# Reading a minibinder's interface with a bacterial tail terminator

The target, a tail terminator protein from bacteria: MTDLHDREAPDSEDFVVHWLAPLLRSATERETDDVLPFAVVQQISGDDDVDTGTAEDAIQVDWFDRARDGMEAAQRSKLTAREGHRRMLLLAHDLPAIEVSDGTTVGADYLTTTMKPTRMPYADEKIVRYVSRYRLGTSFVAAP

The starting design, a 63-residue minibinder: MSERERLEAFLEELGELADFYRRHMMLAREFRERGLPVDEEEVEEVKELTARELERLIEKYFG

Here is the predicted structure of the unmutated complex.
Amino acid sequence: MTDLHDREAPDSEDFVVHWLAPLLRSATERETDDVLPFAVVQQISGDDDVDTGTAEDAIQVDWFDRARDGMEAAQRSKLTAREGHRRMLLLAHDLPAIEVSDGTTVGADYLTTTMKPTRMPYADEKIVRYVSRYRLGTSFVAAP
Amino acid sequence: MSERERLEAFLEELGELADFYRRHMMLAREFRERGLPVDEEEVEEVKELTARELERLIEKYFG
């Protein structure tokens, strides 16, 4: 589609990864090394509205941690997830504009929480996983 | 283990502890700057956990 001369929905995963970077290591795929705490950011659904030039994406963030700093894995991962969620609440408050990897500047129109951090099963018993979910609204940007 | 190797291991663990402390204090500060509520009991708990873990690290490497 060549609507507004090569405008398209921004990369919401990369946007959130950039937002989380000052807090902790994060990516869109799970790292296999031992560097924890870590967050994995995934878009799990979304809608583009070409008539308004906006997108609404469902974003999941997985928070991973292990026993460290005198805390058991469950205790530490809960704290990591709570601080990660607070960082996301700050996104909803500030509605920042961030230059992402492809050089475009992405701004949040809104962010709402659809699932607060909830512990989920994980195969590696030494690691505890928490999951939270959000709806992120953005406006189309120039295609890179 | 040499004295240099012991110091380097200590500084690595200390750095990880400092990052834990930094993350929590950074978010608390950002919330305060915006007039958002801060869980002050959790802030104090993090300070206490950090102090206790620092004491443990010193004992581990130099006690």

The site is mostly helical. The target's R76, R82, E83, R86 and R87 make a charged, largely positive surface, broken by its leucines L23, L79 and L90. Its R68 and D69 lie at one end, H93 and D94 at the other. The binder meets this surface with two helices joined by a loop, helix 1 making most of the starting contacts.

Every structure and outcome here is computed, and none is measured. Each step makes substitutions in the template, meaning the best design so far, and is judged against it.

## Helix 1 and the charged face

Step 1 makes E16D/H24T/M26Y, which is expected to strengthen the complex with the target. The binder's E16 rests against target R68, whereas the shorter D16 forms a salt bridge with target R66. Binder T24 gives up histidine's hydrogen bond to target E83. Binder Y26 trades methionine's contact with target L23 for target P22 and R87, hydrogen-bonding to the arginine. A ring tipped with a hydroxyl plausibly suits this mixed patch, but no single substitution can take the credit. All three enter the template.

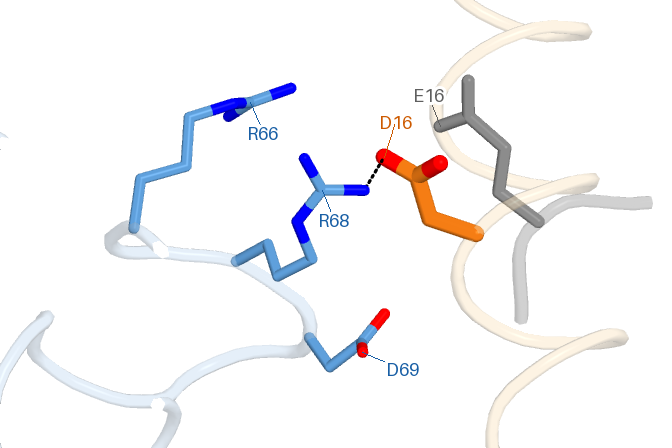
E16D beside target R66, R68 and D69, with the old side chain gray, the new one orange and target residues blue. Each close-up shows one of several predicted models, with close polar atoms joined by dashes; the text goes by what most predictions agree on, which may be fewer bonds.

Step 2 tries F20N/T24H/R34Q, and honestly, the prediction looks like a long stride backward. In the template, binder F20 lies against target M71, R76 and L79, binder T24 grazes target E83, and binder R34 pairs with target D94. The variant cannot be placed reliably, so its contacts are unknown. Removing both a broad ring and a paired charge may be too costly.

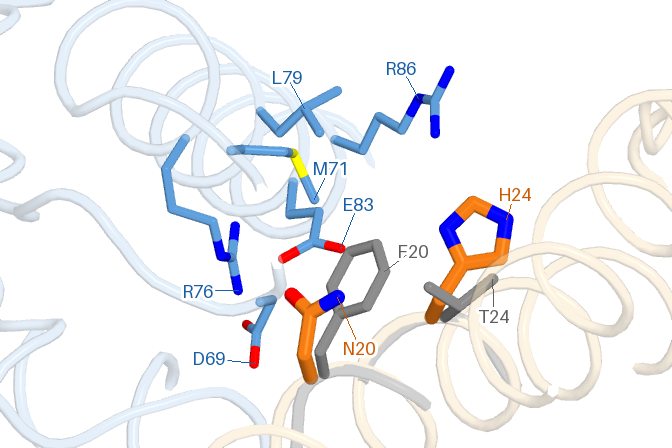
F20N/T24H laid onto the template's pose, near target M71, R76, L79 and E83.

In step 3, introducing D16N/R23Y/L27Y is predicted to lower binding sharply. It removes the charges that pair binder D16 with target R66 and binder R23 with target E83. It also puts a bulky ring where binder L27 nestles among target L23, E83 and R87. No dependable arrangement emerges, so lost charge and crowding remain guesses.

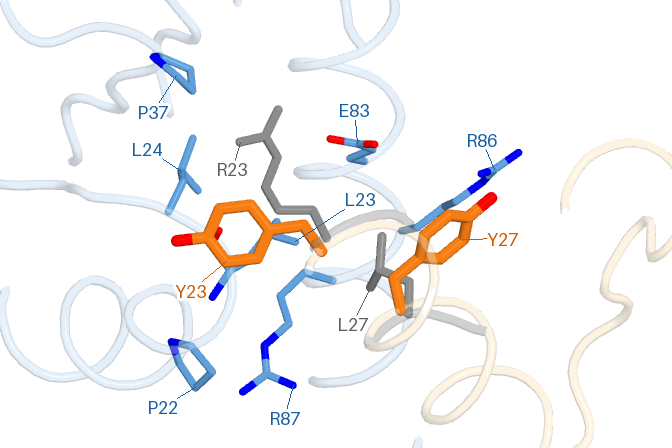
R23Y/L27Y overlaid on the template's pose, with target L23, P37, E83 and R87.

Step 4 sets F20Q against the template: stronger, by prediction. Binder Q20 keeps the ring's contacts with target R76 and L79, lets go of M71, and adds hydrogen bonds to target R76 and E83. A long, polar side chain seems to suit these charged neighbours. Elsewhere, binder D39 gains salt bridges to target R82 and R86, while binder D16 and R23 lose theirs. F20Q is carried forward.

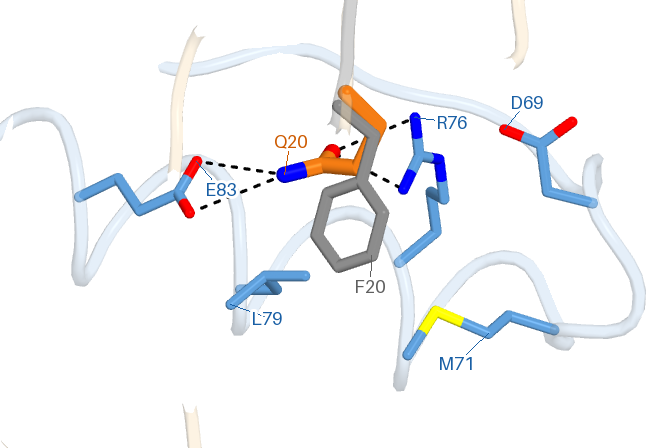
F20Q among target M71, R76, L79 and E83.

Step 5 is L17W/R23Y/L27I, which, per the model, probably lowers affinity a great deal. In the template, binder L17 touches target D69, binder R23 lies along target L23 and P37, and binder L27 meets target L23, E83 and R87. Bulky rings and a differently branched isoleucine could spoil that fit, but the variant's placement is too uncertain to tell.

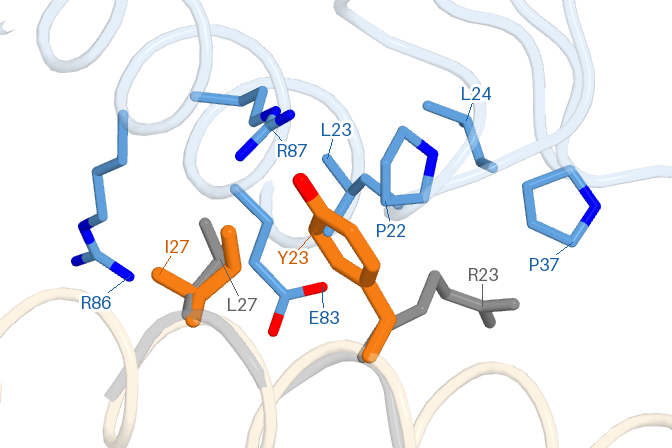
R23Y/L27I mapped onto the template's pose, beside target L23, P37, E83 and R87.

## The end of helix 1 and the loop

Following R34K/L36F/D39P in step 6, the binder is expected to bind far more weakly. The template's R34 and L36 lean on target H93, and its R34 pairs with target D94. Lysine keeps that charge with less reach, while proline cannot replace binder D39's salt bridges to target R82 and R86 and may reshape the loop. Without a trustworthy complex, the cause stays open.

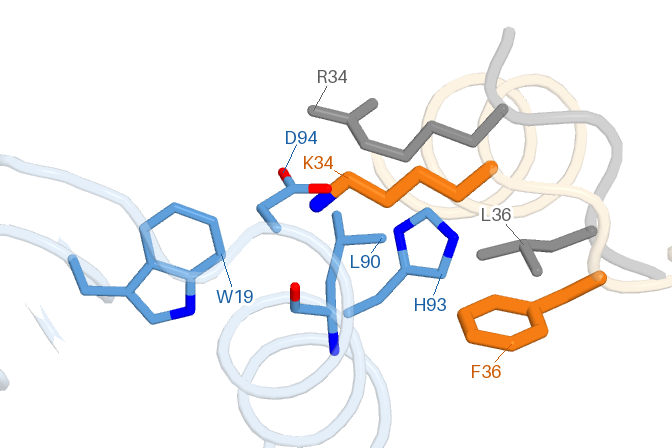
R34K/L36F laid onto the template's pose, near target L90, H93 and D94.

Step 7, E30M, is expected to leave the complex about as stable as before. Binder M30 still touches target L90 but loses glutamate's salt bridge to target R87. Nonpolar contact may make up for the missing charge pair. The template keeps E30.

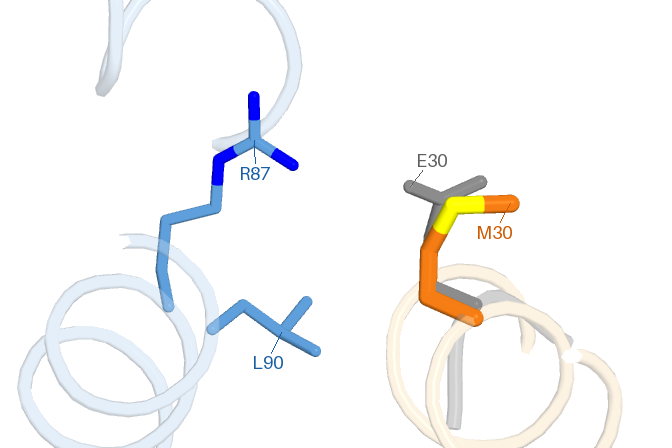
E30M beside target R87 and L90.

## Helix 2 and the loop before it

Step 8 makes E42Q/E53L, and honestly, the modelled mutant looks like an improvement. Binder E42 pairs with target R82 and R86 but sits near the negative target E83, whereas neutral Q42 only brushes target L79 and R82. Binder E53 touches the acidic target D69, while L53 lies against target R76. Binder D16 also gains a salt bridge to target R76 and binder V46 meets target L79, though binder Q20 loses its hydrogen bond to target E83.

Removing acids from beside other acids may outweigh the lost salt bridges, but neither substitution is tested alone. Both join the template.

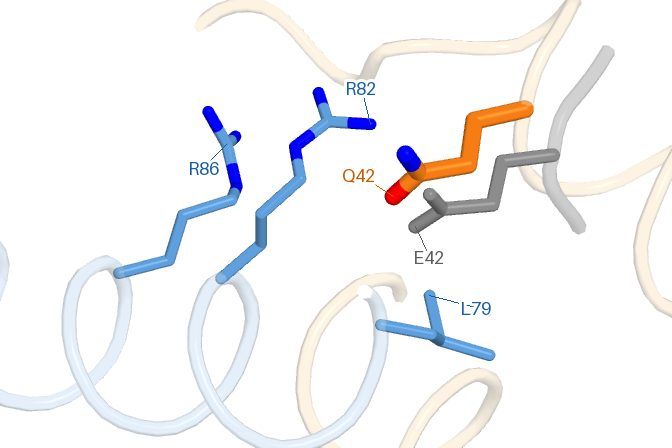
E42Q near target L79, R82 and R86.

In step 9, introducing D39T is predicted to lower binding steeply. Binder D39 forms a salt bridge from the loop to target R82, which neutral threonine cannot do, and the variant finds no convincing placement. Charge may be only part of the reason, since step 1 loses this bridge and still improves. Aspartate might also help shape the loop.

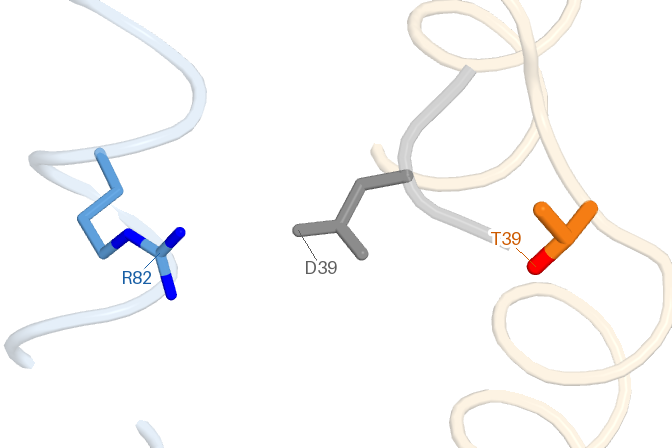
D39T overlaid on the template's pose, with target R82.

## The early and middle turns of helix 1

Step 10 compares E12A/R23M with the template: much weaker, as computed. Binder E12 has no consistent target contact, while binder R23 lies against target L23 and P37. That makes R23M the likelier cause, although the paired substitutions and an unresolved binding mode prevent a firm conclusion.

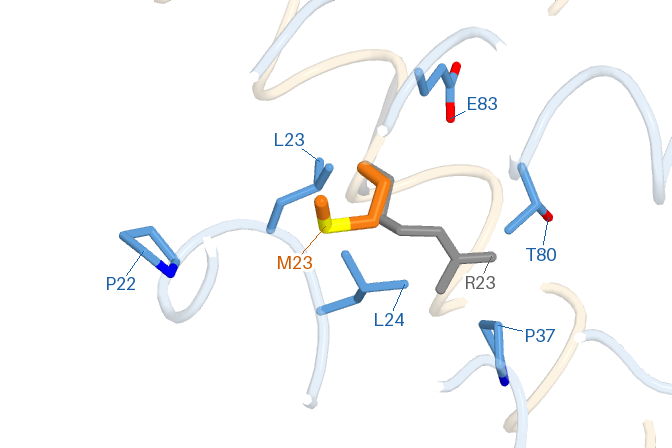
R23M mapped onto the template's pose, among target L23, P37, T80 and E83.

Step 11 is L17V, which, per the model, probably does little to affinity. Leucine and valine at this binder position both just graze target R76, so there seems little to lose by shortening the side chain. The template retains L17.

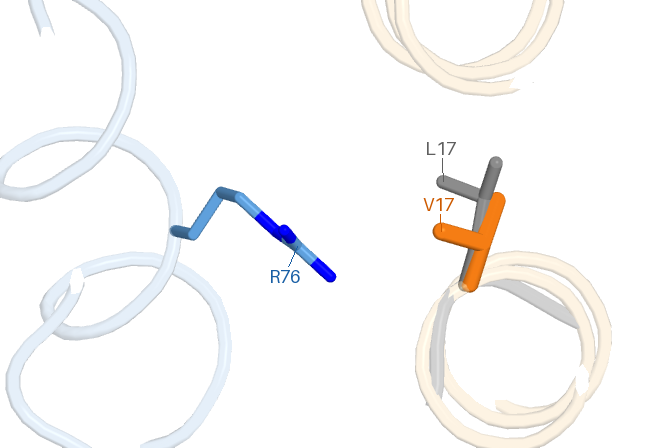
L17V beside target R76.

Following L17F in step 12, the binder is predicted to bind far more weakly. The ring reaches target D69, and binder Q20 regains its hydrogen bond to target E83. However, salt bridges vanish between binder D16 and target R76 and between binder R52 and target E72. Binder L49 also leaves target E72, and binder R23 approaches the like charge of target R76. The extra bulk appears to shift the interface, a reminder to look beyond the substituted residue.

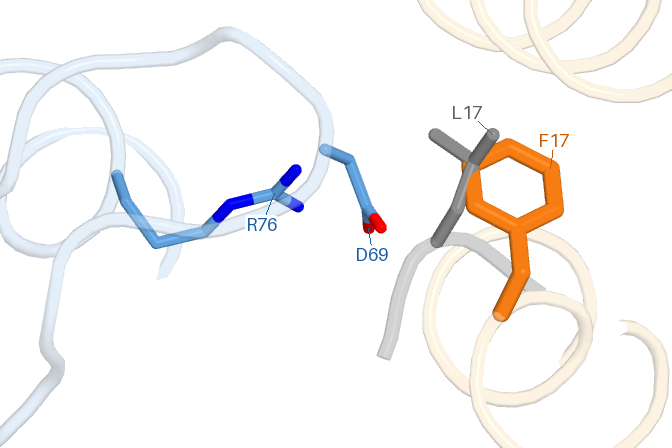
L17F with target D69 and R76.

## Across both helices and the loop

Step 13, Y26R/D39Y/R56I, is expected to weaken the complex greatly. It removes the charges pairing binder D39 with target R82 and binder R56 with target E72. It also puts a positive charge where binder Y26 hydrogen-bonds to target R87. Each could hurt, but there is no reliable structure to separate them.

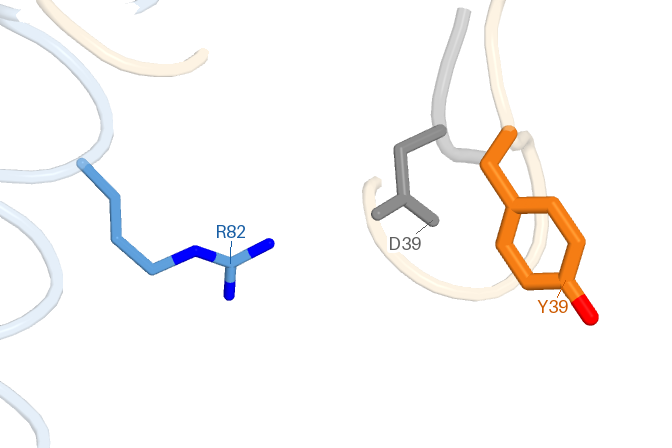
D39Y laid onto the template's pose, beside target R82.

Step 14 tries R23I/L53R, and frankly, the computed result looks like a large setback. Isoleucine lacks the reach of binder R23 along target L23 and P37, and an arginine replacing binder L53 could repel target R76. Both are inferences from the template, as the variant's position is uncertain.

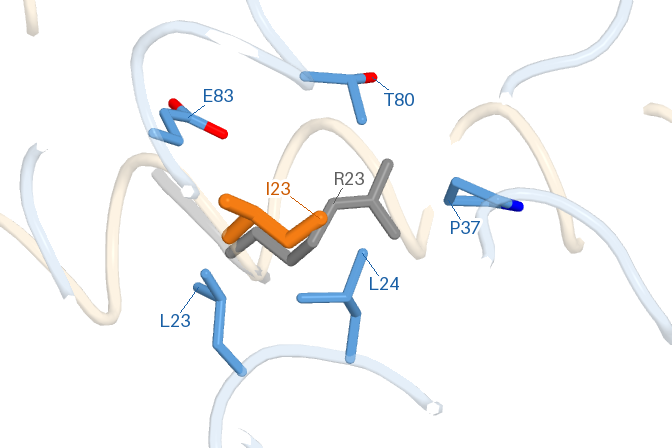
R23I overlaid on the template's pose, near target L23, P37, T80 and E83.

In step 15, introducing T24H/L53E is predicted to lower binding drastically. By now binder T24 hydrogen-bonds to target E83, and binder L53 rests on target R76. Both substitutions restore starting residues, yet no credible complex forms. Perhaps the interface has adjusted around the later substitutions, so that the original residues no longer fit.

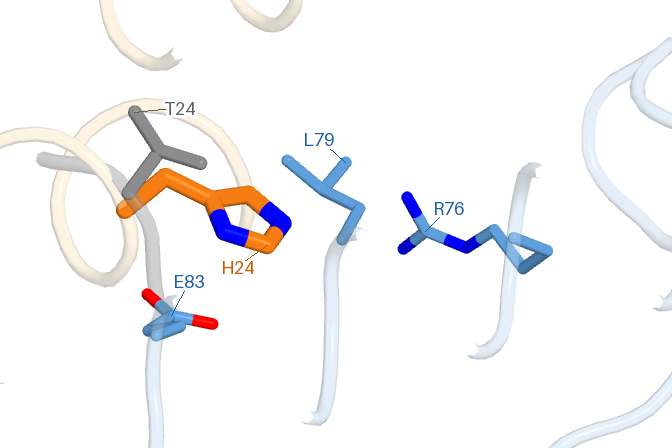
T24H with target R76, L79 and E83.

Step 16 sets P37K/Q42M/L49I against the template: far weaker, by prediction. The binder's P37 and Q42 only skim the target, while its L49 sits against target E72 and Q75. A looser loop or altered branching in helix 2 might matter, but the variant has no settled placement and the contacts do not explain the size of the loss.

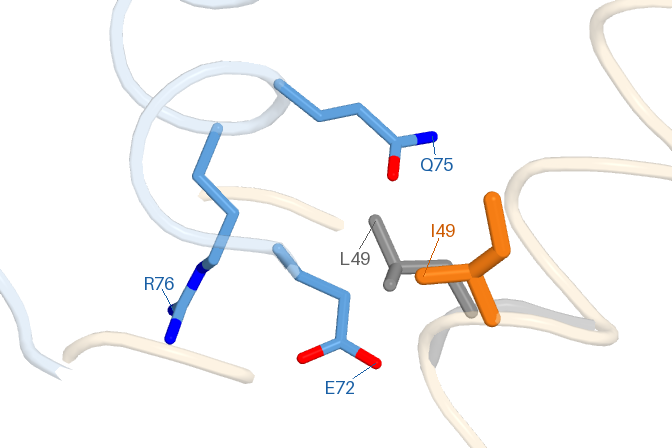
L49I mapped onto the template's pose, beside target E72, Q75 and R76.

Step 17 is R34F, which, per the model, probably lowers affinity severely. Binder R34 lies against target H93 and D94 and forms a salt bridge with the latter. The variant cannot be positioned with any certainty. Since this substitution comes alone, it suggests that an uncharged ring is a poor replacement for arginine's reach and charge.

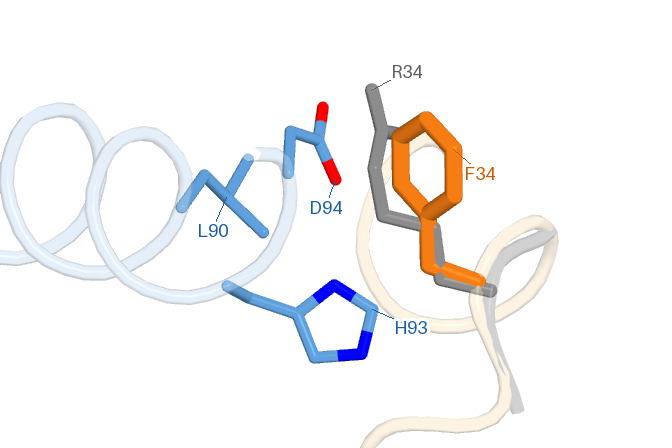
R34F laid onto the template's pose, near target L90, H93 and D94.

## The whole interface

The best design is the template from step 8. It carries E16D/F20Q/H24T/M26Y/E42Q/E53L and is predicted to bind far better than the start, with a confidently modelled interface.

Its sequence: MSERERLEAFLEELGDLADQYRRTMYLAREFRERGLPVDEEQVEEVKELTARLLERLIEKYFG

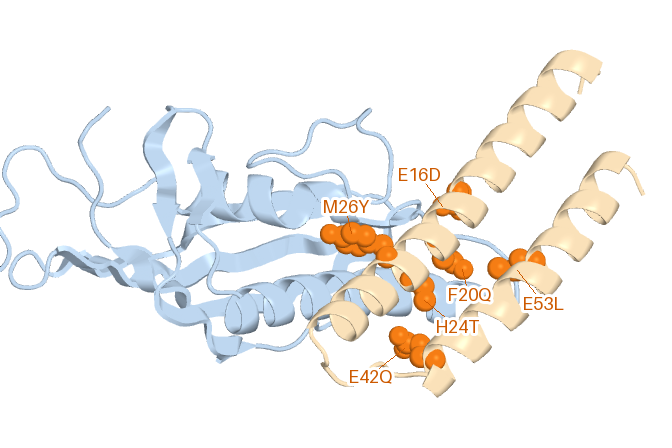
The final complex, with the target pale blue, the binder pale orange and side chains that differ from the start as orange spheres.

The predictions favor a binder that covers the target's leucines and answers the charges around them. At the centre, they favor glutamine at binder position 20, against target R76 and L79, the only gain traced to a single substitution. The best design also offers a small hydroxyl at 24 to target E83, tyrosine at 26 to target P22, L23 and R87, and nonpolar side chains at 27 and 31 to target L23 and L90. On helix 2, neutral Q42 and nonpolar L53 are favored together over glutamates.

Around the edge, the clearest preferences are binder R34 facing target D94 and binder D39 facing target R82. Binder D16 pairs with target R68 and R76, and binder R52 and R56 with target E72, though these positions are not tested alone. Binder position 30 tolerates methionine, and 17 tolerates valine.

The predictions argue against an aromatic ring at binder position 17 and against giving up binder R34 or D39. They also suggest keeping binder R23: every variant replacing it fares far worse, although each carries other substitutions too.